Editing an antibody Fv against a Chitinophagaceae RNA-binding protein

The surface covered by this antibody Fv comprised parts of two helices and a short, aromatic-rich strand of the target, an RNA-binding protein from Chitinophagaceae. All structures and binding effects described here were computed, and none was measured.

Target sequence: MNIKVSNLNRLTTVQHLLNLFVPFGVVQSVKIVKKDITGRSQGTGYVKMDRFSGNSAINGLNYFRFMNFYIEVSEAPM

Starting Fv: VH: QVQLLQSGAELVRPGSSVKISCKASGYDFTEYWMHWVKQRPGQGLEWIGQILPFSGYTHYNGNFRDKATLTADKSSSTAYMHLSSLTSEDSAVYFCARSDPFWNWFDYWGQGTLVTVSA VL: DIQMTQSPASLSVSVGETVTITCRASENILSNLIWYQQKQGKSPQLLVYAADNLADGVPSRFSGSGSGTQYSLKINSLQSEDFGSYYCQHMYSAPWTFGAGTKLEIK

Predicted structure:
Amino acid sequence: MNIKVSNLNRLTTVQHLLNLFVPFGVVQSVKIVKKDITGRSQGTGYVKMDRFSGNSAINGLNYFRFMNFYIEVSEAPM
Amino acid sequence: QVQLLQSGAELVRPGSSVKISCKASGYDFTEYWMHWVKQRPGQGLEWIGQILPFSGYTHYNGNFRDKATLTADKSSSTAYMHLSSLTSEDSAVYFCARSDPFWNWFDYWGQGTLVTVSA
Amino acid sequence: DIQMTQSPASLSVSVGETVTITCRASENILSNLIWYQQKQGKSPQLLVYAADNLADGVPSRFSGSGSGTQYSLKINSLQSEDFGSYYCQHMYSAPWTFGAGTKLEIK
């Protein structure tokens, strides 16, 4: 399962996002989208987990306040 | 400022259950994990499980999955641990401890609650 | 589950000595290693995080080191307030297991 995390604080690193997700299960990969060609939408990350752990993380963290921002956590469309 | 205040010592009989509390103050209870840790007399530390009060999500050490149930009451900023089917092996001090999802270490601990299971 | 092997189980040492406590993980934990200090009758307290970072207020005579599966806590020039128990813990993958502890006693 690929998980999209939106509205991340710009200071959020791969390690911070990893720390946030490991309580829910094994994290297979993490990335932060740093490049913003338009200078607009930022603070997006992707987390890959098995489907059970990923659903747990979505249900546990969607709209959670992390680093002063209310993050959105959902299954990525891909 | 951050304080975790646990309920008092419990003396209980085998086969019964107990519920211990951990009242949090000085921070937003919903934004941090609450963990529970067991320490038998003269023994080391054993992680029981954790709860995120924001969502009520729980994760347990497999050794405690049939022993402990974690809950949280957001309105009172209080975490609870229910221990069932008590035996002498459950006699221990139980700690609550907080972790920041940002760092994941236990930065503040409760004072501990002694549970004694005696026939 | 990741096993944490801590050694020695106990040490009897004098004030002013230097000690090293070791912690071995059964698999690579990528420096997600924590040290706690527990004085007799008290709750554990954070000492070192991320293998080598001192928590606020921890004296500089404490230092953590290591990577991969091998980690150490070093205490230079022991003080009387340093006696107690020390525990390592990993925060890499649940369950968050502890080492068995090291009891540091005054000689």

Residues were numbered sequentially along each chain, not by an antibody scheme. In the starting model, heavy-chain CDR-H1 reached target R65 on the strand and P23 and F24 at the end of one helix. CDR-H2 spanned the strand and the other helix, around target G60, while CDR-H3 lay between target N19 and F66. Light-chain W96 rested on target V22 and P23. Each mutant was made from, and compared with, the best design so far, called the parent sequence.

The first mutant combined heavy-chain S55F and Y57F and was predicted to weaken binding greatly. In CDR-H2, the serine had hydrogen-bonded to the backbone of target G60, and the tyrosine had packed against target F24 and S56. The mutant could not be placed with confidence. A phenyl ring at 55 offered no hydrogen bond and may have been too large beside the helix.

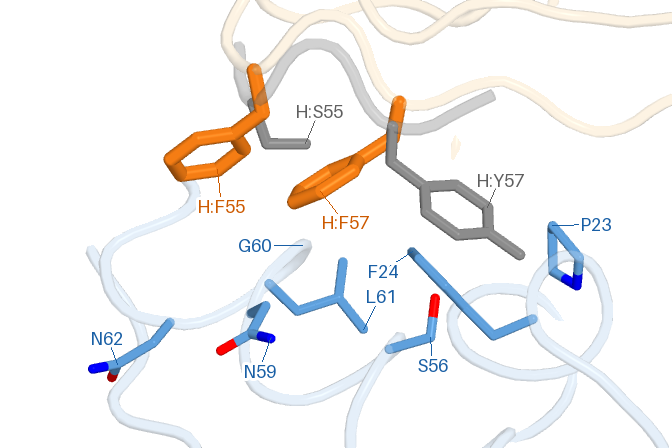
Heavy-chain S55F and Y57F near target F24, S56 and G60, with old side chains gray, new ones orange and target residues blue. The close-ups each come from a single predicted structure, whose polar contacts are dashed; the description keeps to bonds found in a majority of the models.

Heavy-chain F102G, in CDR-H3, was expected to enhance affinity. The phenylalanine had lain against target H16, F66 and M67, and glycine gave up that packing while keeping the backbone hydrogen bond to target N19. Lost packing did not explain a gain, but glycine may have relieved crowding or let the loop settle, since neighboring heavy-chain P101 now made a backbone hydrogen bond with target L20. This mutant became the parent sequence.

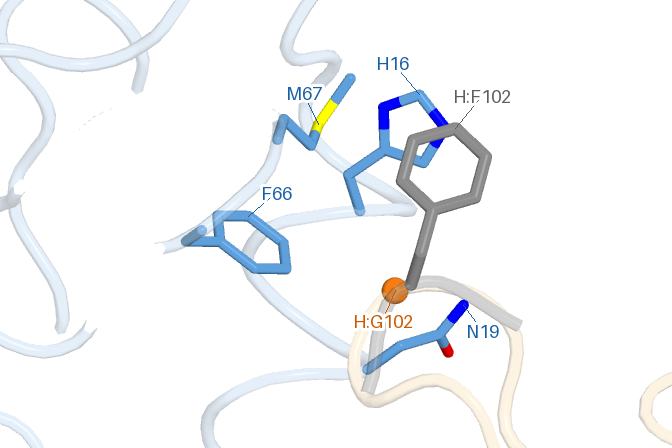
Heavy-chain F102G beside target H16, N19, F66 and M67.

With heavy-chain E31V and F54I, predicted affinity decreased sharply. The CDR-H1 glutamate had formed a salt bridge with target R65, and the CDR-H2 phenylalanine had rested on target Y63 and F64. No reliable complex emerged. Valine could not pair with arginine and isoleucine lacked a flat ring face, so either edit could have been responsible.

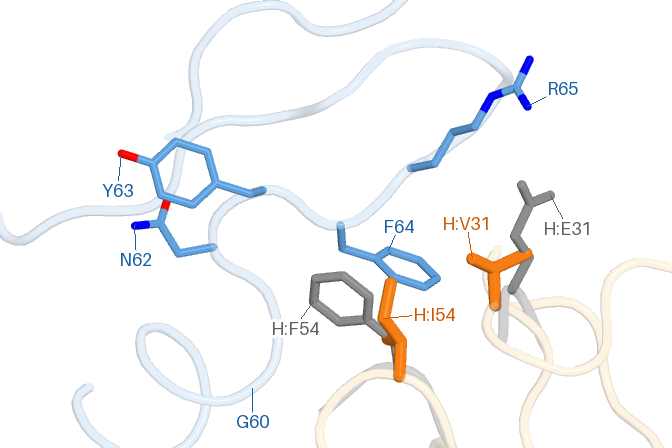
Heavy-chain E31V and F54I overlaid on the parent pose, near target Y63, F64 and R65.

Heavy-chain L52P with F54W was predicted to weaken binding severely. Both original CDR-H2 side chains had packed on target F64, and the mutant's binding geometry was uncertain. Proline could have distorted the loop backbone, although its effect was not separated from that of the larger ring.

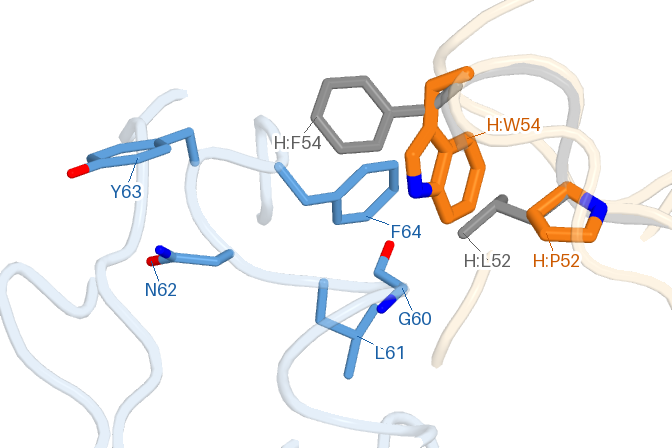
Heavy-chain L52P and F54W overlaid on the parent pose, near target Y63 and F64.

A large drop in predicted affinity followed the CDR-H3 edits heavy-chain P101G and N104W. The proline had packed against target F64 and F66, and the asparagine against target N19. With no dependable model of the mutant, the cause remained open: a second consecutive glycine may have left the loop too flexible, or tryptophan may not have fitted against the helix.

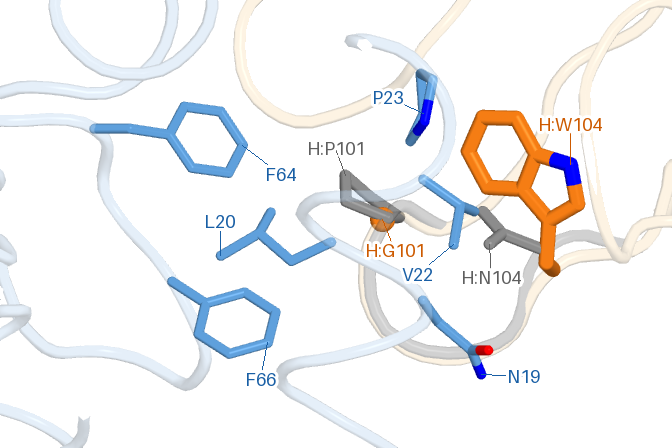
Heavy-chain P101G and N104W near target N19, L20, F64 and F66.

Pairing heavy-chain F54V with light-chain N32Y was expected to reduce affinity substantially. Valine removed the ring that had covered target Y63 and F64, while tyrosine added bulk in CDR-L1, where the asparagine had only grazed target Q15 and N19. The pair yielded no trustworthy pose.

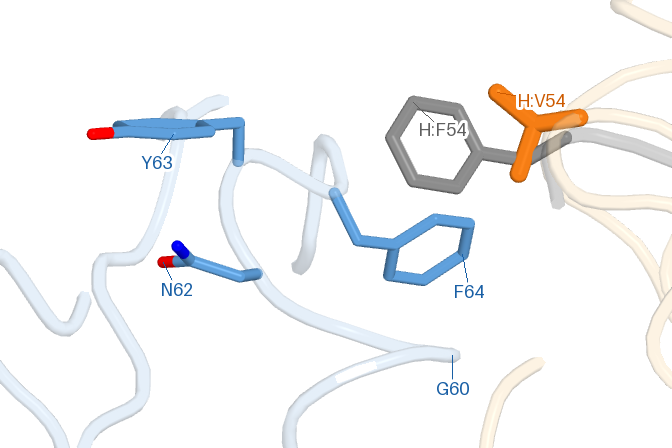
Heavy-chain F54V overlaid on the parent pose, near target Y63 and F64.

Heavy-chain F54W with Y57F left predicted affinity essentially unchanged, and the parent sequence was retained. Tryptophan kept the packing on target Y63 and F64, phenylalanine kept that on target F24, and light-chain N32 gained a hydrogen bond to target Q15. Position 54 apparently had room for a larger ring, and the hydroxyl at 57 seemed dispensable. This pointed to heavy-chain L52P and S55F as the likelier causes of the earlier losses.

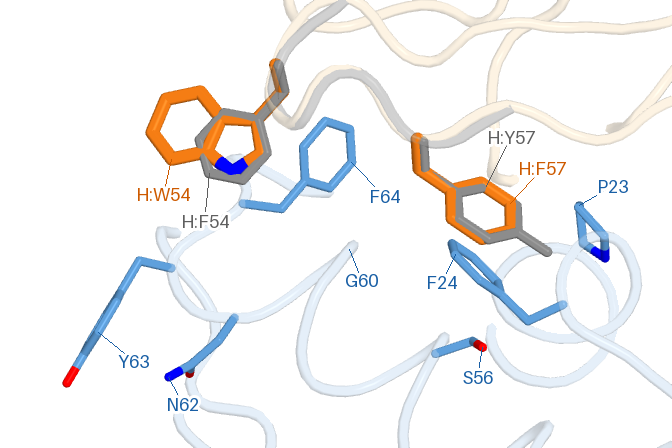
Heavy-chain F54W and Y57F against target F24, Y63 and F64.

The mutant carrying heavy-chain F54L and light-chain Y92V was predicted to bind far more weakly. Its position on the target was unresolved. The CDR-L3 tyrosine had made only marginal contact with target V22, so suspicion fell more on leucine, which was hydrophobic but could not offer target Y63 and F64 an aromatic face.

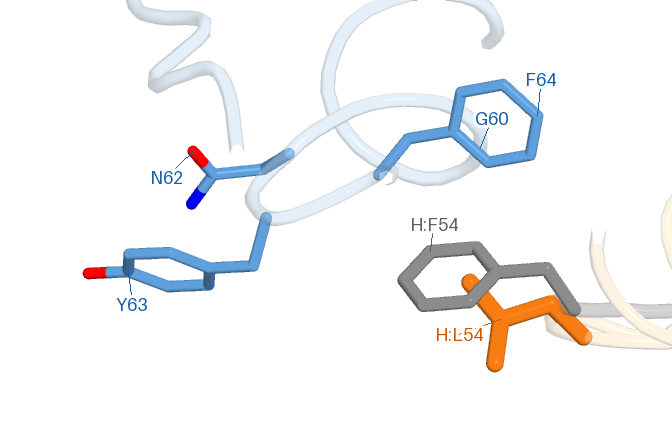
Heavy-chain F54L near target Y63 and F64.

Predicted affinity fell steeply with heavy-chain S55L and light-chain N32D. Leucine removed the hydroxyl that had bonded to the backbone of target G60, and aspartate introduced a charge near target Q15 and N19. No confident complex was obtained. The result fitted a need for a small polar residue at 55, without excluding harm from the charge.

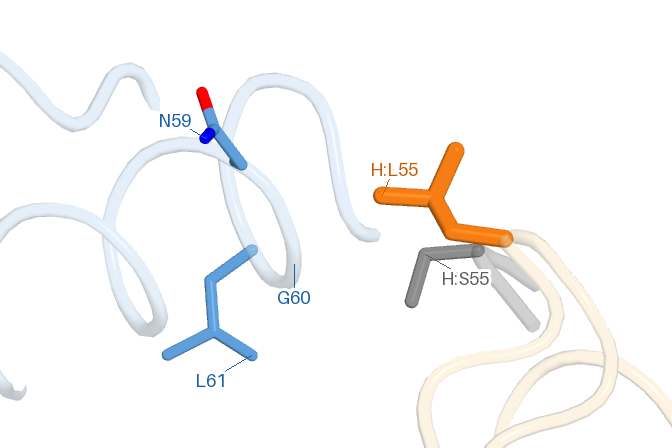
Heavy-chain S55L overlaid on the parent pose, near target N59, G60 and L61.

Heavy-chain G102D with light-chain Y92N was expected to reduce affinity markedly. The glycine had bonded to target N19 through its backbone, and the tyrosine had just brushed target V22. The mutant could not be reliably placed, possibly because a carboxylate was poorly accommodated near hydrophobic target L20, F66 and M67.

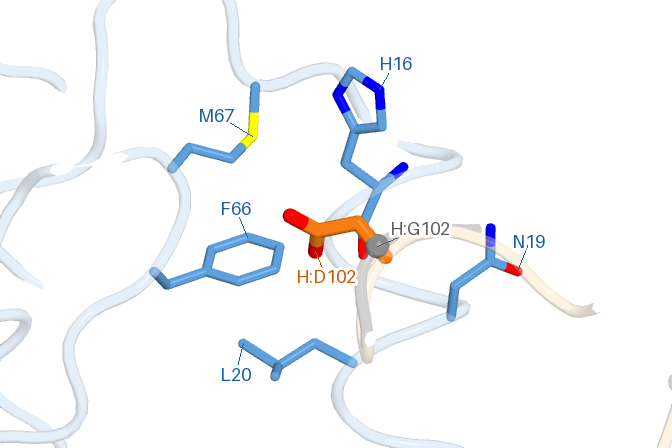
Heavy-chain G102D overlaid on the parent pose, near target N19, L20, F66 and M67.

Together, heavy-chain E31D and S55V were predicted to weaken binding by a wide margin. Aspartate preserved the salt bridge to target R65. Valine still touched target G60 but lost the hydrogen bond to its backbone, and the Fv shifted on the target. The missing serine hydroxyl was therefore the more plausible cause.

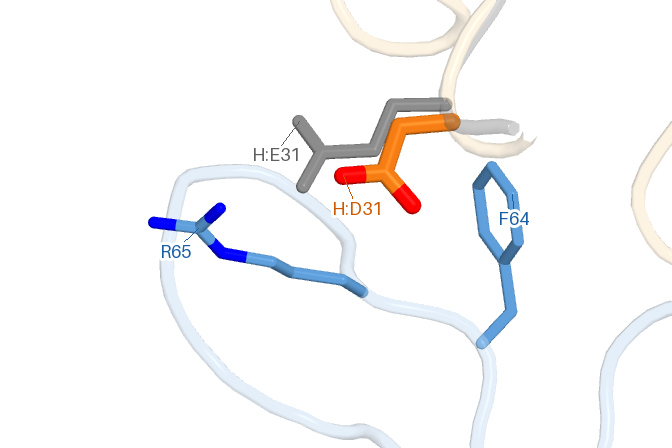
Heavy-chain E31D near target F64 and R65.

On its own, heavy-chain P101Q caused a large decrease in predicted affinity. The proline had packed on target F64 and F66 while its backbone bonded to target L20, and no convincing pose remained without it. A flexible, polar glutamine probably neither suited this hydrophobic patch nor held CDR-H3 in shape.

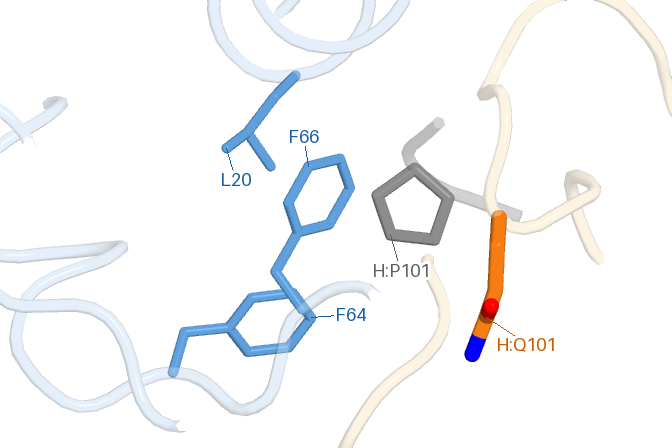
Heavy-chain P101Q overlaid on the parent pose, near target L20, F64 and F66.

Heavy-chain F54H with light-chain Y92W was expected to reduce affinity. Histidine stayed on target F64 and added a hydrogen bond to the backbone of target N62, but lost the packing on Y63. Tryptophan packed on target L18, whereas the tyrosine had skimmed V22. The new contacts did not yield a net gain, and neither edit could be singled out.

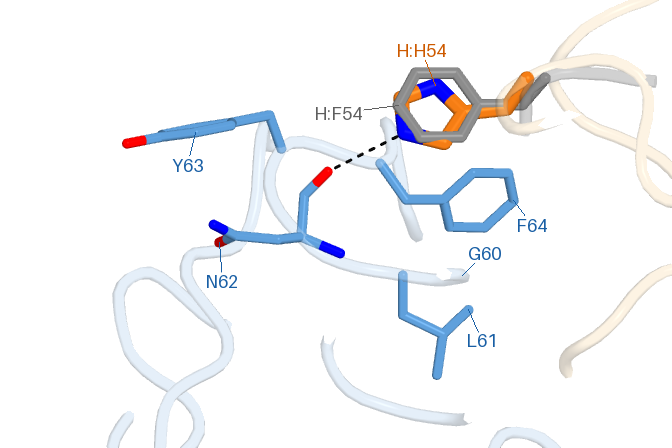
Heavy-chain F54H near target N62, Y63 and F64.

The single edit heavy-chain F54S was predicted to weaken binding drastically. Serine was too short to replace the packing on target Y63 and F64, and the mutant had no well-defined pose. With nothing else altered, this was the clearest evidence that position 54 needed a substantial side chain.

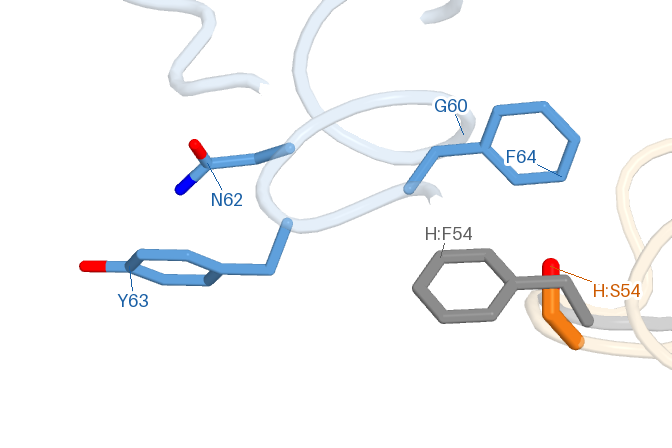
Heavy-chain F54S near target Y63 and F64.

Combining heavy-chain E31D and F54H was predicted to strengthen binding. Histidine retained the packing on target Y63 and F64 and added hydrogen bonds to the backbone of target N62 and F64. Aspartate kept the salt bridge to target R65, and heavy-chain D28 formed another with the same arginine. A polar ring seemed to suit a strand offering both aromatic side chains and accessible backbone. Each edit had earlier appeared in a poorer mutant with another partner, so the credit belonged to the pair, which was carried into the new parent sequence.

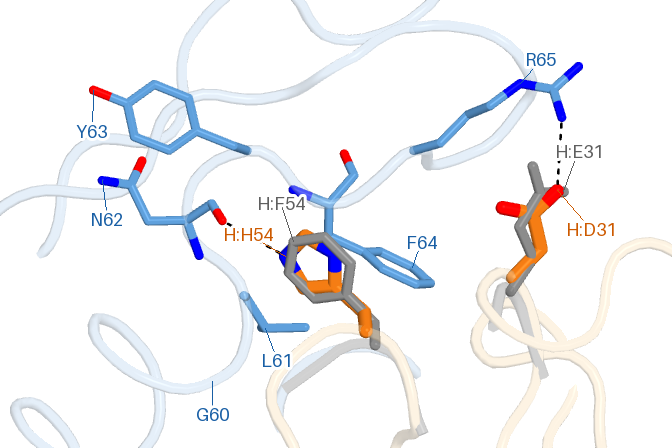
Heavy-chain E31D and F54H beside target N62, Y63, F64 and R65.

Heavy-chain H54V with light-chain N32Y sharply decreased predicted affinity. Valine could supply neither the ring packing on target Y63 and F64 nor histidine's hydrogen bonds, and tyrosine again enlarged a residue at the fringe of target Q15 and N19. As before with these two residues, the pose was unreliable.

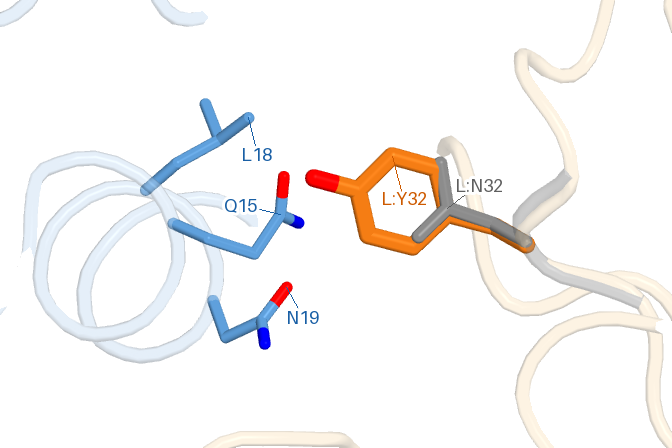
Light-chain N32Y overlaid on the parent pose, near target Q15, L18 and N19.

Predicted affinity increased with heavy-chain W103F and N104L in CDR-H3. Phenylalanine packed on target H16, as tryptophan had. Leucine gave up the asparagine's hydrogen bond to the backbone of target N19, but still packed on that residue and also reached target V22. The added hydrophobic contact may have outweighed the lost bond, though the smaller ring could also have helped. Both edits entered the parent sequence.

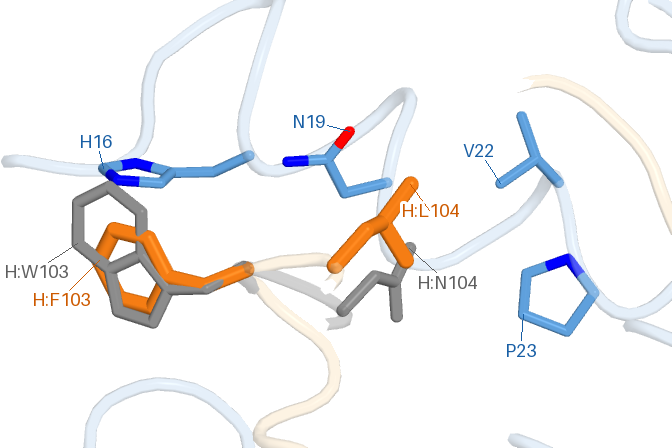
Heavy-chain W103F and N104L against target H16, N19 and V22.

Heavy-chain L52Y with L104M was expected to reduce affinity considerably. The leucines had packed on target F64 and on target N19 and V22, respectively, and the mutant gave no credible complex. Tyrosine may have crowded F64, or methionine may have fitted the helix less well.

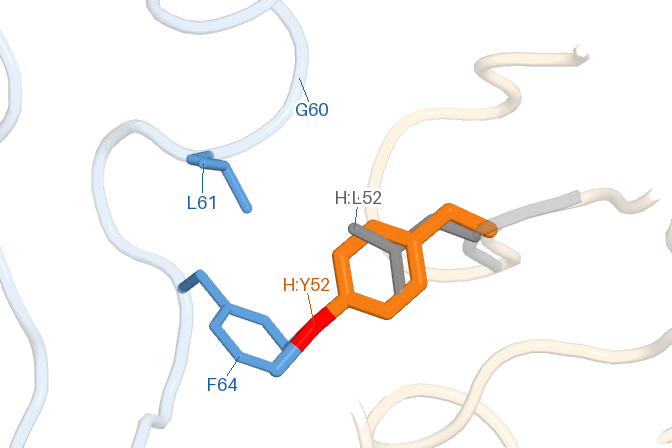
Heavy-chain L52Y near target G60, L61 and F64.

The best design overall carried heavy-chain E31D, F54H, F102G, W103F and N104L, with the light chain unchanged. It had a confidently modelled interface and was predicted to bind far more strongly than the starting Fv.

Final Fv: VH: QVQLLQSGAELVRPGSSVKISCKASGYDFTDYWMHWVKQRPGQGLEWIGQILPHSGYTHYNGNFRDKATLTADKSSSTAYMHLSSLTSEDSAVYFCARSDPGFLWFDYWGQGTLVTVSA VL: DIQMTQSPASLSVSVGETVTITCRASENILSNLIWYQQKQGKSPQLLVYAADNLADGVPSRFSGSGSGTQYSLKINSLQSEDFGSYYCQHMYSAPWTFGAGTKLEIK

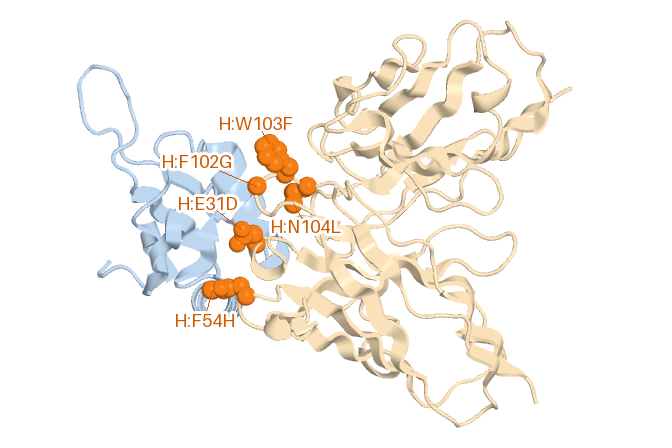
The final complex, with the target pale blue, the Fv pale orange and side chains that differ from the start as orange spheres.

Along the target strand, the predictions favored acidic heavy-chain residues at 28 and 31 facing R65, leucine at 52 against F64, and a ring at 54 over Y63 and F64. In the best design that ring was histidine, which also bonded to the target backbone. Beside target G60 they favored the small hydroxyl side chain of heavy-chain S55. In CDR-H3 they favored proline at 101 on target F64 and F66, glycine at 102 with its backbone bonded to target N19, an aromatic residue at 103 on target H16, and leucine at 104 reaching target V22. Heavy-chain W33 and Y57 and light-chain W96 supplied aromatic cover for target V22, P23 and F24.

The predictions argued against aliphatic or small residues at heavy-chain 54, hydrophobic replacements at 55, and loss of the proline at 101. With less certainty, because the edits came in pairs, they also disfavored proline or tyrosine at heavy-chain 52, loss of the acid at 31 and aspartate at 102. No mutant with an edit at light-chain 32 or 92 improved on its parent sequence.